Scientist: The target is Gp69, with this sequence: MATFAEFCETKPMKDQVLADIEKHAITLCGALYEDLKSNHRRHHSMAINHIDSNTFKGDKEYERAYHIRKIHEIDTTGVNDEFYLESGRKYYKLIHQCTPGGSRSVHAFIDKTNGDVYKPASWKAPAKIVRYNLLDDSSREECLKRADWSGGYLYVC

The starting nanobody, numbered sequentially along its chain, is: QVQLQESGGGLVQPGGSLRLSCAASGLIDSIDSMSWYRQAPGKERELVATTDGDGSITQYADSVKGRFTISRDNAKNTVSLQMNSLKPEDTAVYYCNLRQTRYFIRIDYWGQGTQVTVSS

Computed backbone of the complex, before any changes:
């Protein structure tokens, strides 16, 4: 009987592994989007706290209403940013696009054969250090738990 | 895994025609769009033509309107680009793109490209 490593190199097993990695990469995109929503909501909450302070000089009701409306928009419509995947030969690129038609940046690279997650070194290449692995349950759970729209979770301390 | 294979590129004289084809294979769920992009040397990749998942809506770059026609064969998951009245400025590598949404997340797939050269 072939070794487990040899079995994993068969075409049906490679197809299943890639499908699993893709599913987990999709989940990561969703986690990043939700983190970004939370970040935007937090900025408006902080602005409201400032407006409610004794030091704010201005039309409190007018300024407050703006931020309350923005929080409602985030909660009902979401944010304009998108996190999406671009499928390449070796990697998925996880791309952050700030608005429709706006600037794009690579958030992460995900190896299509083994599920390794890297921070980017450039638009075209990952950094060398594997930060997480999407096929390892423990590493994947940690990656999703720490997911950070700005990418801090991908840095090795 | 979705894979795209372009064909139909080549050398043609100004005023001539070419037909590009892109065949999609692998597990293909709902398709949002299939598109043709091109990239000339030293330039950014640009959208040429796009069609939606069932082929009923089409859009074109201004530079190719009236000369290029995108069409889709849904039975074969193939998109084609008929290029008429070709000009030297149409010289580029042409790429097929397929966009789909899975679990509410966009995924873009790209072909390897096919060279189109318009020259005397």
């Amino acid at each position: 009987m072939a070794t487990f490593a040899e079995f994993c190199e068969t075409k049906p097993m490679k197809d299943q592994v890639l499908a699993d990695i893709e599913k987990h990469a999709i989940t990561l995109c969703g986690a990043l989007y939700e983190d970004l929503k939370s970040n935007h909501r937090r900025h408006h909450s902080m602005a409201i706290n400032h407006i409610d302070s004794n030091t704010f000089k201005g039309d409190k009701e007018y300024e407050r209403a703006y931020h309350i409306r923005k929080i409602h928009e985030i909660d009902t419509t979401g944010v304009n940013d998108e996190f999406y995947l671009e499928s390449g030969r070796k990697y998925y690129k996880l791309i952050h696009q700030c608005t429709p038609g706006g600037s794009r940046s690579v958030h992460a690279f995900i190896d299509k054969t083994n599920g390794d997650v890297y921070k980017p070194a450039s638009w075209k290449a990952p950094a060398k250090i594997v930060r997480y692995n999407l096929l390892d349950d423990s590493s994947r759970e940690e990656c999703l738990k720490r997911a950070d729209w700005s990418g801090g979770y991908l840095y090795v301390c | 895994q979705v894979q795209l294979q372009e064909s139909g590129g080549g050398l043609v004289q100004p005023g001539g025609s070419l037909r590009l084809s892109c065949a999609a294979s692998g597990l293909i769920d709902s398709i949002d769009s299939m598109s043709w992009y091109r990239q000339a040397p030293g330039k950014e990749r640009e959208l040429v033509a796009t069609t939606d998942g069932d082929g009923s809506i089409t859009q074109y770059a201004d530079s190719v309107k009236g000369r290029f026609t995108i069409s889709r064969d849904n039975a074969k998951n193939t998109v084609s680009l008929q290029m008429n009245s070709l000009k030297p400025e149409d010289t580029a590598v042409y790429y097929c793109n397929l966009r789909q949404t899975r679990y509410f997340i966009r995924i873009d797939y790209w072909g390897q490209g096919t060279q189109v050269t318009v020259s005397s």

Colleague: All structures and binding effects here are computed with a model, and none is measured.

Scientist: What happens in the first round, with S33T/S56T/Y103P/I105L in the binder?

Colleague: It is predicted to weaken binding sharply. In the starting design, CDR3 residues Y103 and I105 lie against I26 on a target helix, and I105 also meets the target's C29. The serines, in CDR1 and CDR2, make no lasting contact. The variant has no reliable placement. Proline could distort the loop, but no substitution can be singled out.

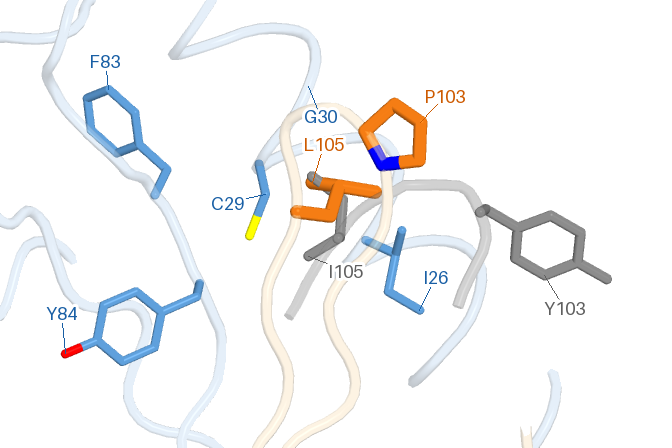
Binder substitutions I105L and Y103P near target I26 and C29, with old side chains gray, new ones orange and target residues blue. The close-ups each come from a single predicted structure, whose polar contacts are dashed; the description keeps to bonds found in a majority of the models.

Scientist: And Y103D/I105W/R106A/D108N?

Colleague: This too is predicted to weaken binding greatly, leaving no trustworthy pose. The binder's R106 and D108 normally form backbone hydrogen bonds with a target strand, and R106 makes a salt bridge to its E82. Alanine cannot supply that charge, while tryptophan may crowd the helix. The starting design remains the incumbent.

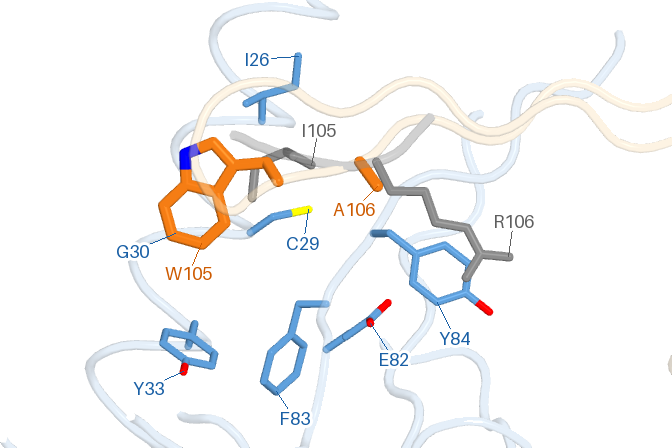
I105W and R106A beside target I26, C29, E82 and Y84.

Scientist: What about I105V alone?

Colleague: Predicted binding is essentially unchanged. Valine is a carbon shorter but still branched and nonpolar, and it keeps the contacts with target I26 and C29. The extra carbon seems dispensable, though the substitution is not adopted.

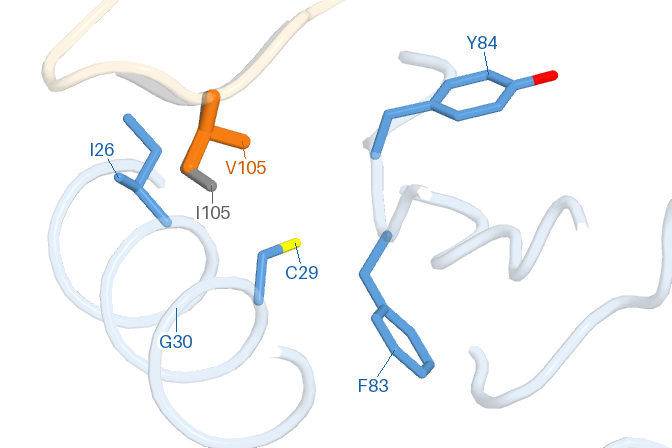
I105V next to target I26 and C29.

Scientist: How does I105F/R106L/D108E/Y109W fare?

Colleague: The model predicts much weaker binding and cannot settle on a complex. Leucine removes the charge facing target E82. The binder's Y109 ordinarily hydrogen-bonds to target E22 and rests on S87, and tryptophan lacks its hydroxyl. Either change might contribute, as might the larger ring at 105.

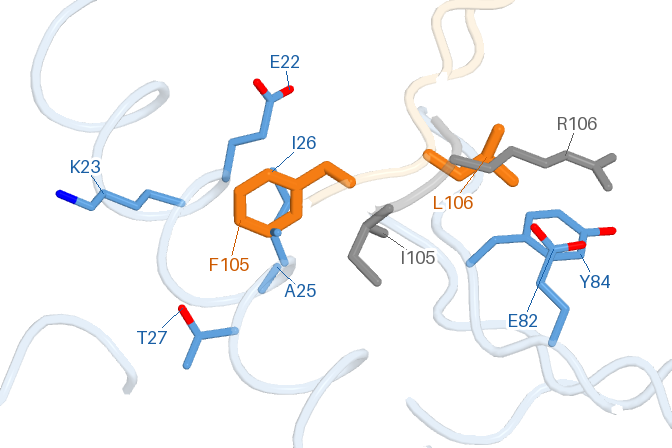
R106L and I105F laid onto the earlier pose, near target I26, E82 and Y84.

Scientist: Suppose the only substitution is R106M.

Colleague: That alone is predicted to weaken binding severely, with no dependable pose. Arginine lies along target Y84, pairs with E82 and bonds through its backbone to L85. Methionine is also long and flexible, and has the same backbone groups, so I infer that the charged tip is what matters.

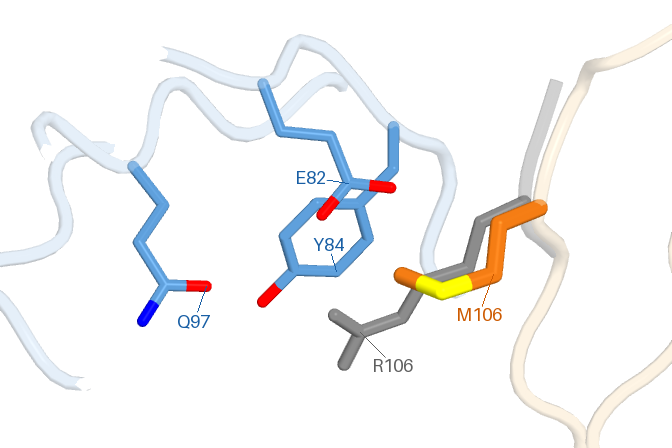
R106M superimposed on the earlier pose, with target E82, Y84 and Q97.

Scientist: What does D108I do?

Colleague: It is predicted to strengthen binding, and becomes the incumbent. Aspartate put a negative charge close to the target's negative E86. Isoleucine keeps the backbone hydrogen bonds to L85 and S87 and adds side-chain contact with Y84 and E86, so it probably trades repulsion for packing. Elsewhere, binder Q1 now touches target A19, Q3 hydrogen-bonds to D15, and Y109 nestles against E22.

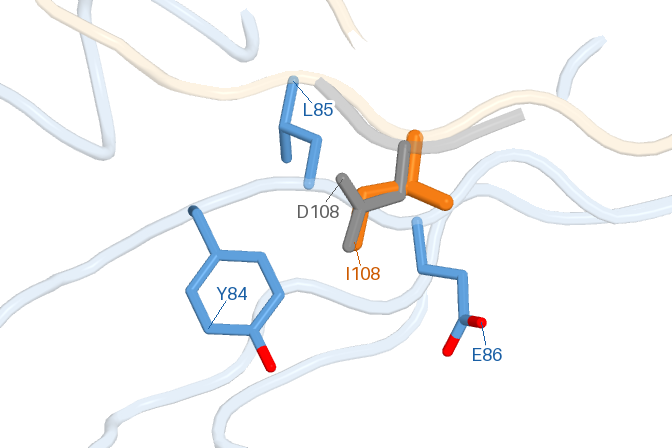
D108I alongside target Y84, L85 and E86.

Scientist: On that background, what comes of R102Q/R106W/I108H?

Colleague: Binding is predicted to weaken substantially, and the placement becomes uncertain. The incumbent's R102, in CDR3, forms a salt bridge with target E22 and leans on I26. This variant neutralizes both that arginine and R106, plausibly losing its hold on helix and strand together. Histidine also makes position 108 more polar.

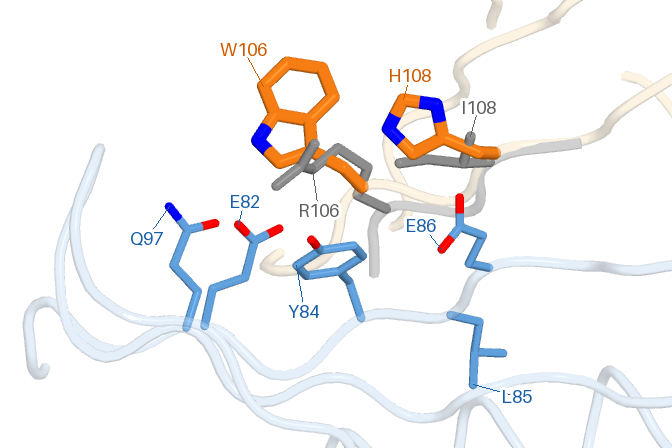
R106W and I108H overlaid on the earlier pose, near target E82, Y84 and E86.

Scientist: And R102K/R106T/I107N?

Colleague: A large weakening of binding is predicted, without a credible complex. The binder's I107 sits between the target's helix and strand, touching E22, I26 and L85. Asparagine would put a polar amide in that largely greasy spot. Lysine preserves the charge at 102, but threonine removes it at 106.

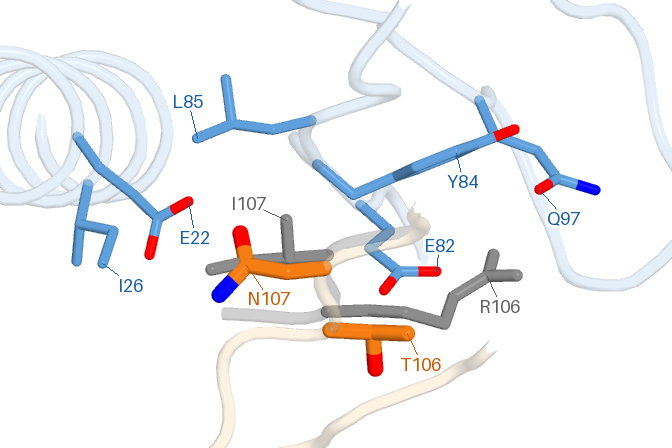
R106T and I107N on the earlier pose, with target E22, I26, E82 and L85.

Scientist: Where does R102Y/I107Y/I108Y/Y109S land?

Colleague: It is predicted to weaken binding markedly, and no pose is convincing. Tyrosines may be too bulky where the isoleucines meet target I26, L85 and Y84. The E22 salt bridge also becomes impossible at 102, and serine at 109 is probably too short to reach that glutamate.

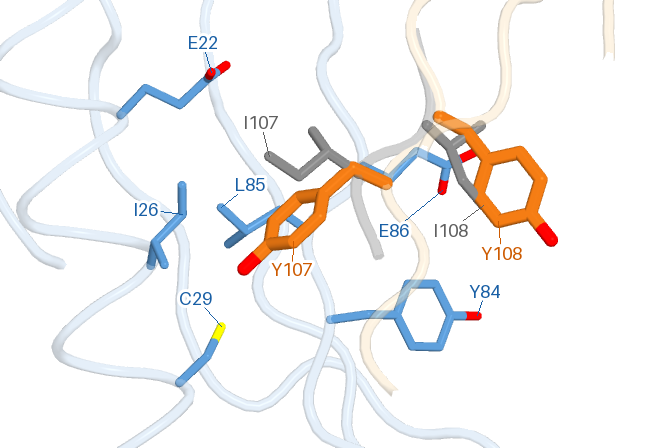
I108Y and I107Y laid onto the earlier pose, beside target I26, Y84, L85 and E86.

Scientist: What about Y103N/I105S/Y109F?

Colleague: Predicted binding weakens drastically, with no secure placement. Asparagine and serine offer less nonpolar surface to the target's I26 and C29, while phenylalanine lacks the hydroxyl for a hydrogen bond to E22. Both interface arginines are still present, so they are apparently not enough by themselves.

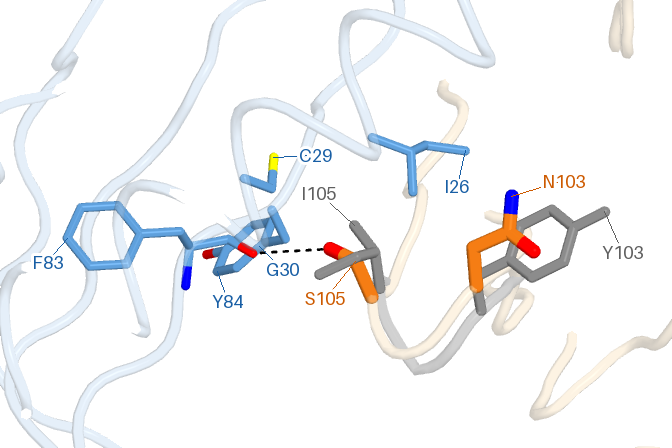
I105S and Y103N near target I26 and C29.

Scientist: The next round is R102S/Y103H/R106K/Y109S.

Colleague: That is predicted to weaken binding by a wide margin, leaving the pose unresolved. The serines replace two binder side chains that bond to target E22, and histidine alters the ring against I26. Lysine could still pair with E82, but amid these changes we cannot tell whether it can stand in for arginine.

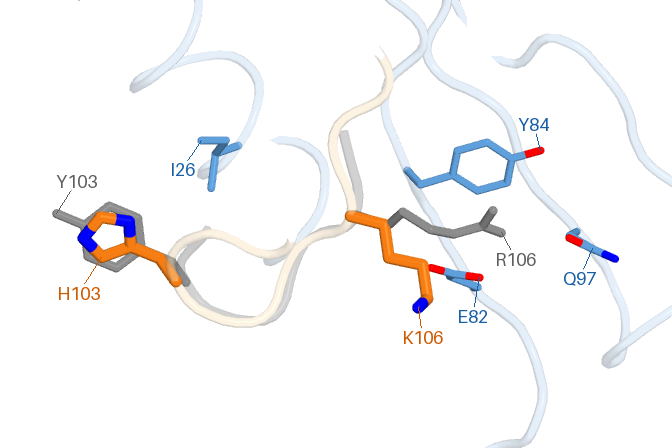
R106K and Y103H overlaid on the earlier pose, with target I26, E82 and Y84.

Scientist: And I105H/R106Y/I107F/I108N?

Colleague: The prediction is far weaker binding, with no reliable complex. This rewrites the stretch that touches both the target's helix and its strand. Rings replace the aliphatic side chains facing I26, tyrosine cannot form the E82 salt bridge, and asparagine is a more polar neighbor for Y84. Their separate costs are unknown.

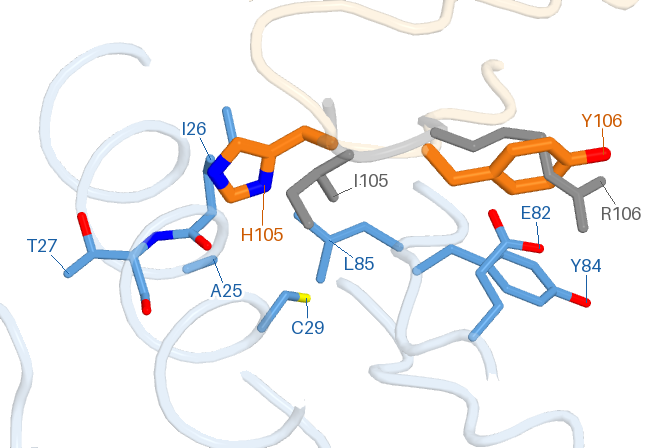
R106Y and I105H on the earlier pose, near target I26, C29, E82 and Y84.

Scientist: How about R99E/Q100L/Y103D/I105V?

Colleague: Together they are predicted to strengthen binding, and all four enter the incumbent. CDR3 positions 99 and 100 have no steady target contact before or after. Aspartate at 103 only grazes target I26, while valine at 105 keeps I26 and C29. The binder's Q3 loses its bond to D15, and Y109 loses its packing against E22, though not its hydrogen bond. These contacts do not explain the gain, but the ring at 103 is evidently not essential.

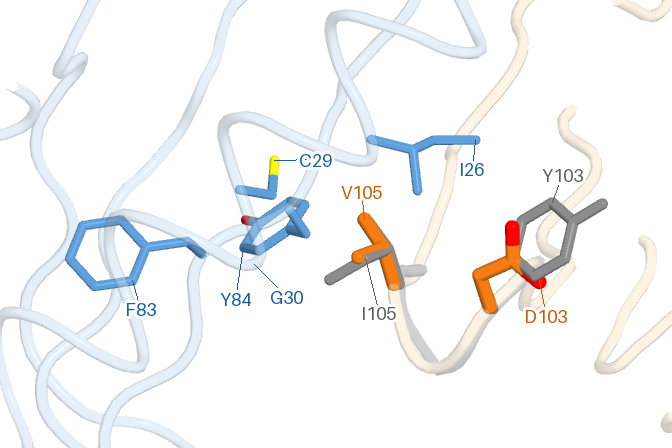
I105V and Y103D beside target I26 and C29.

Scientist: From there, what does R102I/R106P/I107A/Y109G give?

Colleague: It is predicted to weaken binding heavily, and the model finds no clear pose. The side chains that bond to target E22 and E82 are gone, and alanine would fill little of the space by I26 and L85. Proline also lacks a backbone amide hydrogen, which may disrupt pairing with the target strand.

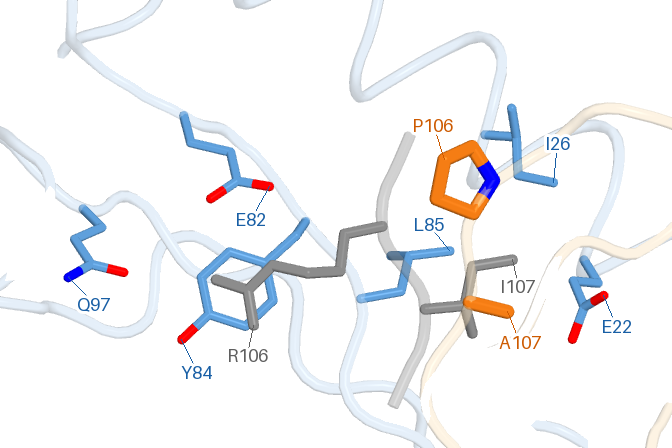
R106P and I107A laid onto the earlier pose, with target E22, I26, E82 and L85.

Scientist: And S56T by itself?

Colleague: It leaves predicted binding about where it is, so the incumbent stays. Neither serine nor threonine at this CDR2 position keeps any contact with the target, which fits the lack of effect.

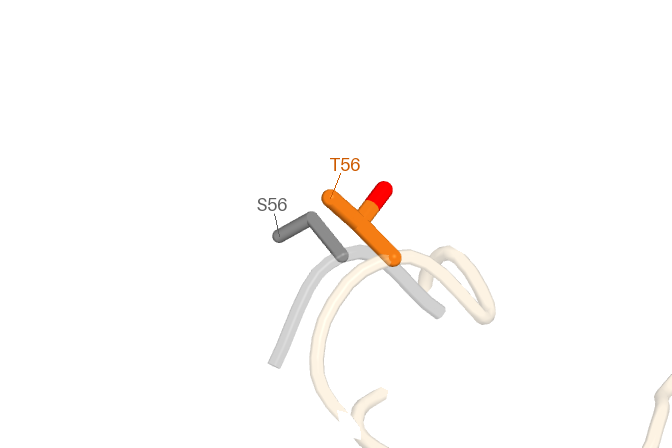
S56T, with no target residue close enough to be drawn.

Scientist: What happens with I28L/S30N/D32N?

Colleague: This set is predicted to strengthen binding and is carried forward. All three lie in CDR1, and none touches the target consistently before or after. Losing a negative charge or shifting the loop might help indirectly, but the contacts offer no explanation, and no one substitution can take the credit.

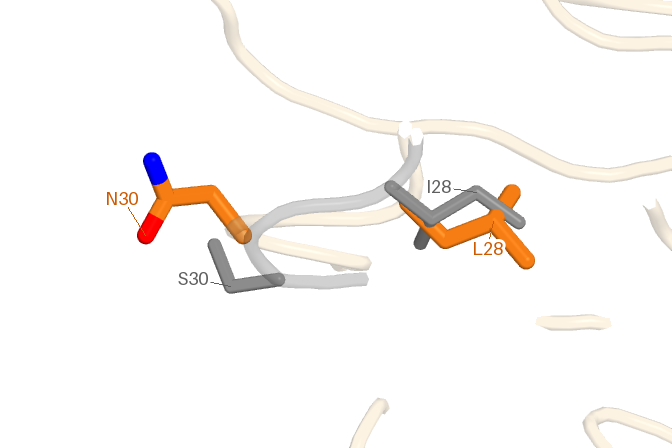
I28L and S30N, with no target residue near enough to appear.

Scientist: What about Y109V?

Colleague: Binding is predicted to weaken. Tyrosine hydrogen-bonds to target E22 and lies against S87, whereas valine loses the bond and only brushes S87. The binder's R102 gains some packing on E22, apparently too little to compensate. Tyrosine's reach and hydroxyl both look useful, and it stays.

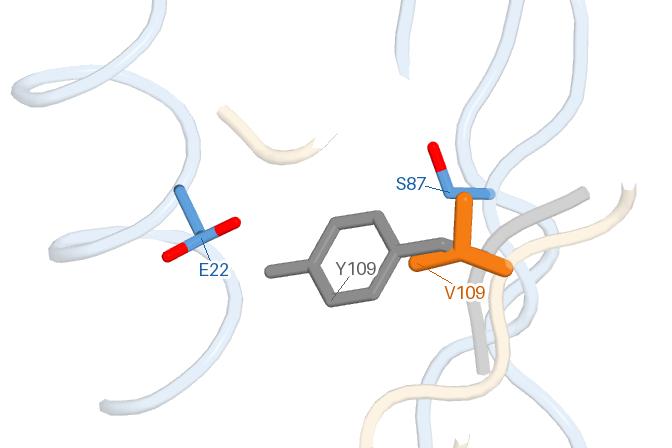
Y109V with target E22 and S87.

Scientist: And R106L/I107F/I108V/Y109G?

Colleague: These are predicted to weaken binding greatly, with no trustworthy placement. They remove the side chains bonding to target E82 and E22, at positions where single substitutions already prove costly in the model. That leaves the effects of phenylalanine near L85 and valine near Y84 undetermined.

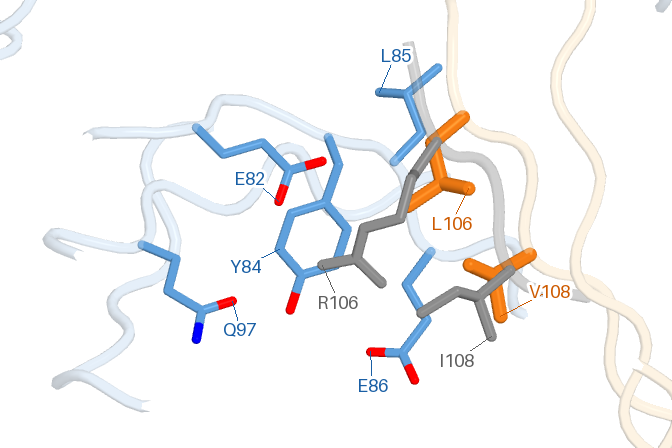
R106L and I108V superimposed on the earlier pose, near target E82, Y84 and E86.

Scientist: Which design comes out best overall?

Colleague: The one carrying I28L/S30N/D32N/R99E/Q100L/Y103D/I105V/D108I. It is predicted to bind much more strongly than the start, with a confidently modelled interface. Its sequence is: QVQLQESGGGLVQPGGSLRLSCAASGLLDNINSMSWYRQAPGKERELVATTDGDGSITQYADSVKGRFTISRDNAKNTVSLQMNSLKPEDTAVYYCNLELTRDFVRIIYWGQGTQVTVSS

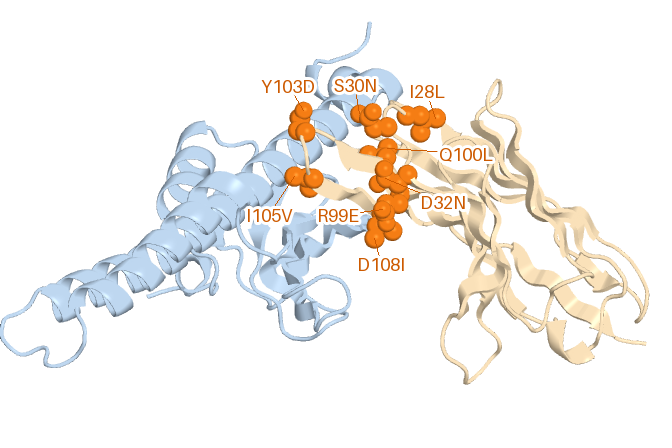
The whole final complex, with the target pale blue, the binder pale orange and side chains that differ from the start as orange spheres.

Scientist: So what does this target want from a binder?

Colleague: The predictions favor a CDR3 that pairs its backbone with the target strand at L85 and S87 while covering the neighboring helix. On the strand side, they favor arginine at binder position 106 for target E82, and nonpolar isoleucine at 108 against Y84 and E86. On the helix side, valine or isoleucine at 105 suits I26 and C29, and tyrosine at 109 reaches E22.

The modelled interface also keeps R102 paired with E22 and I107 between I26 and L85, though neither is varied alone. From the framework, binder W110 hydrogen-bonds to target E86 and Q1 touches L18. Position 103 can give up its ring, and the gains involving residues away from the interface remain unexplained.

The predictions argue against losing the charge at 106, placing an acid at 108 beside E86, or shrinking 109 to a small nonpolar residue. They also disfavor replacing several of the main CDR3 contacts at once.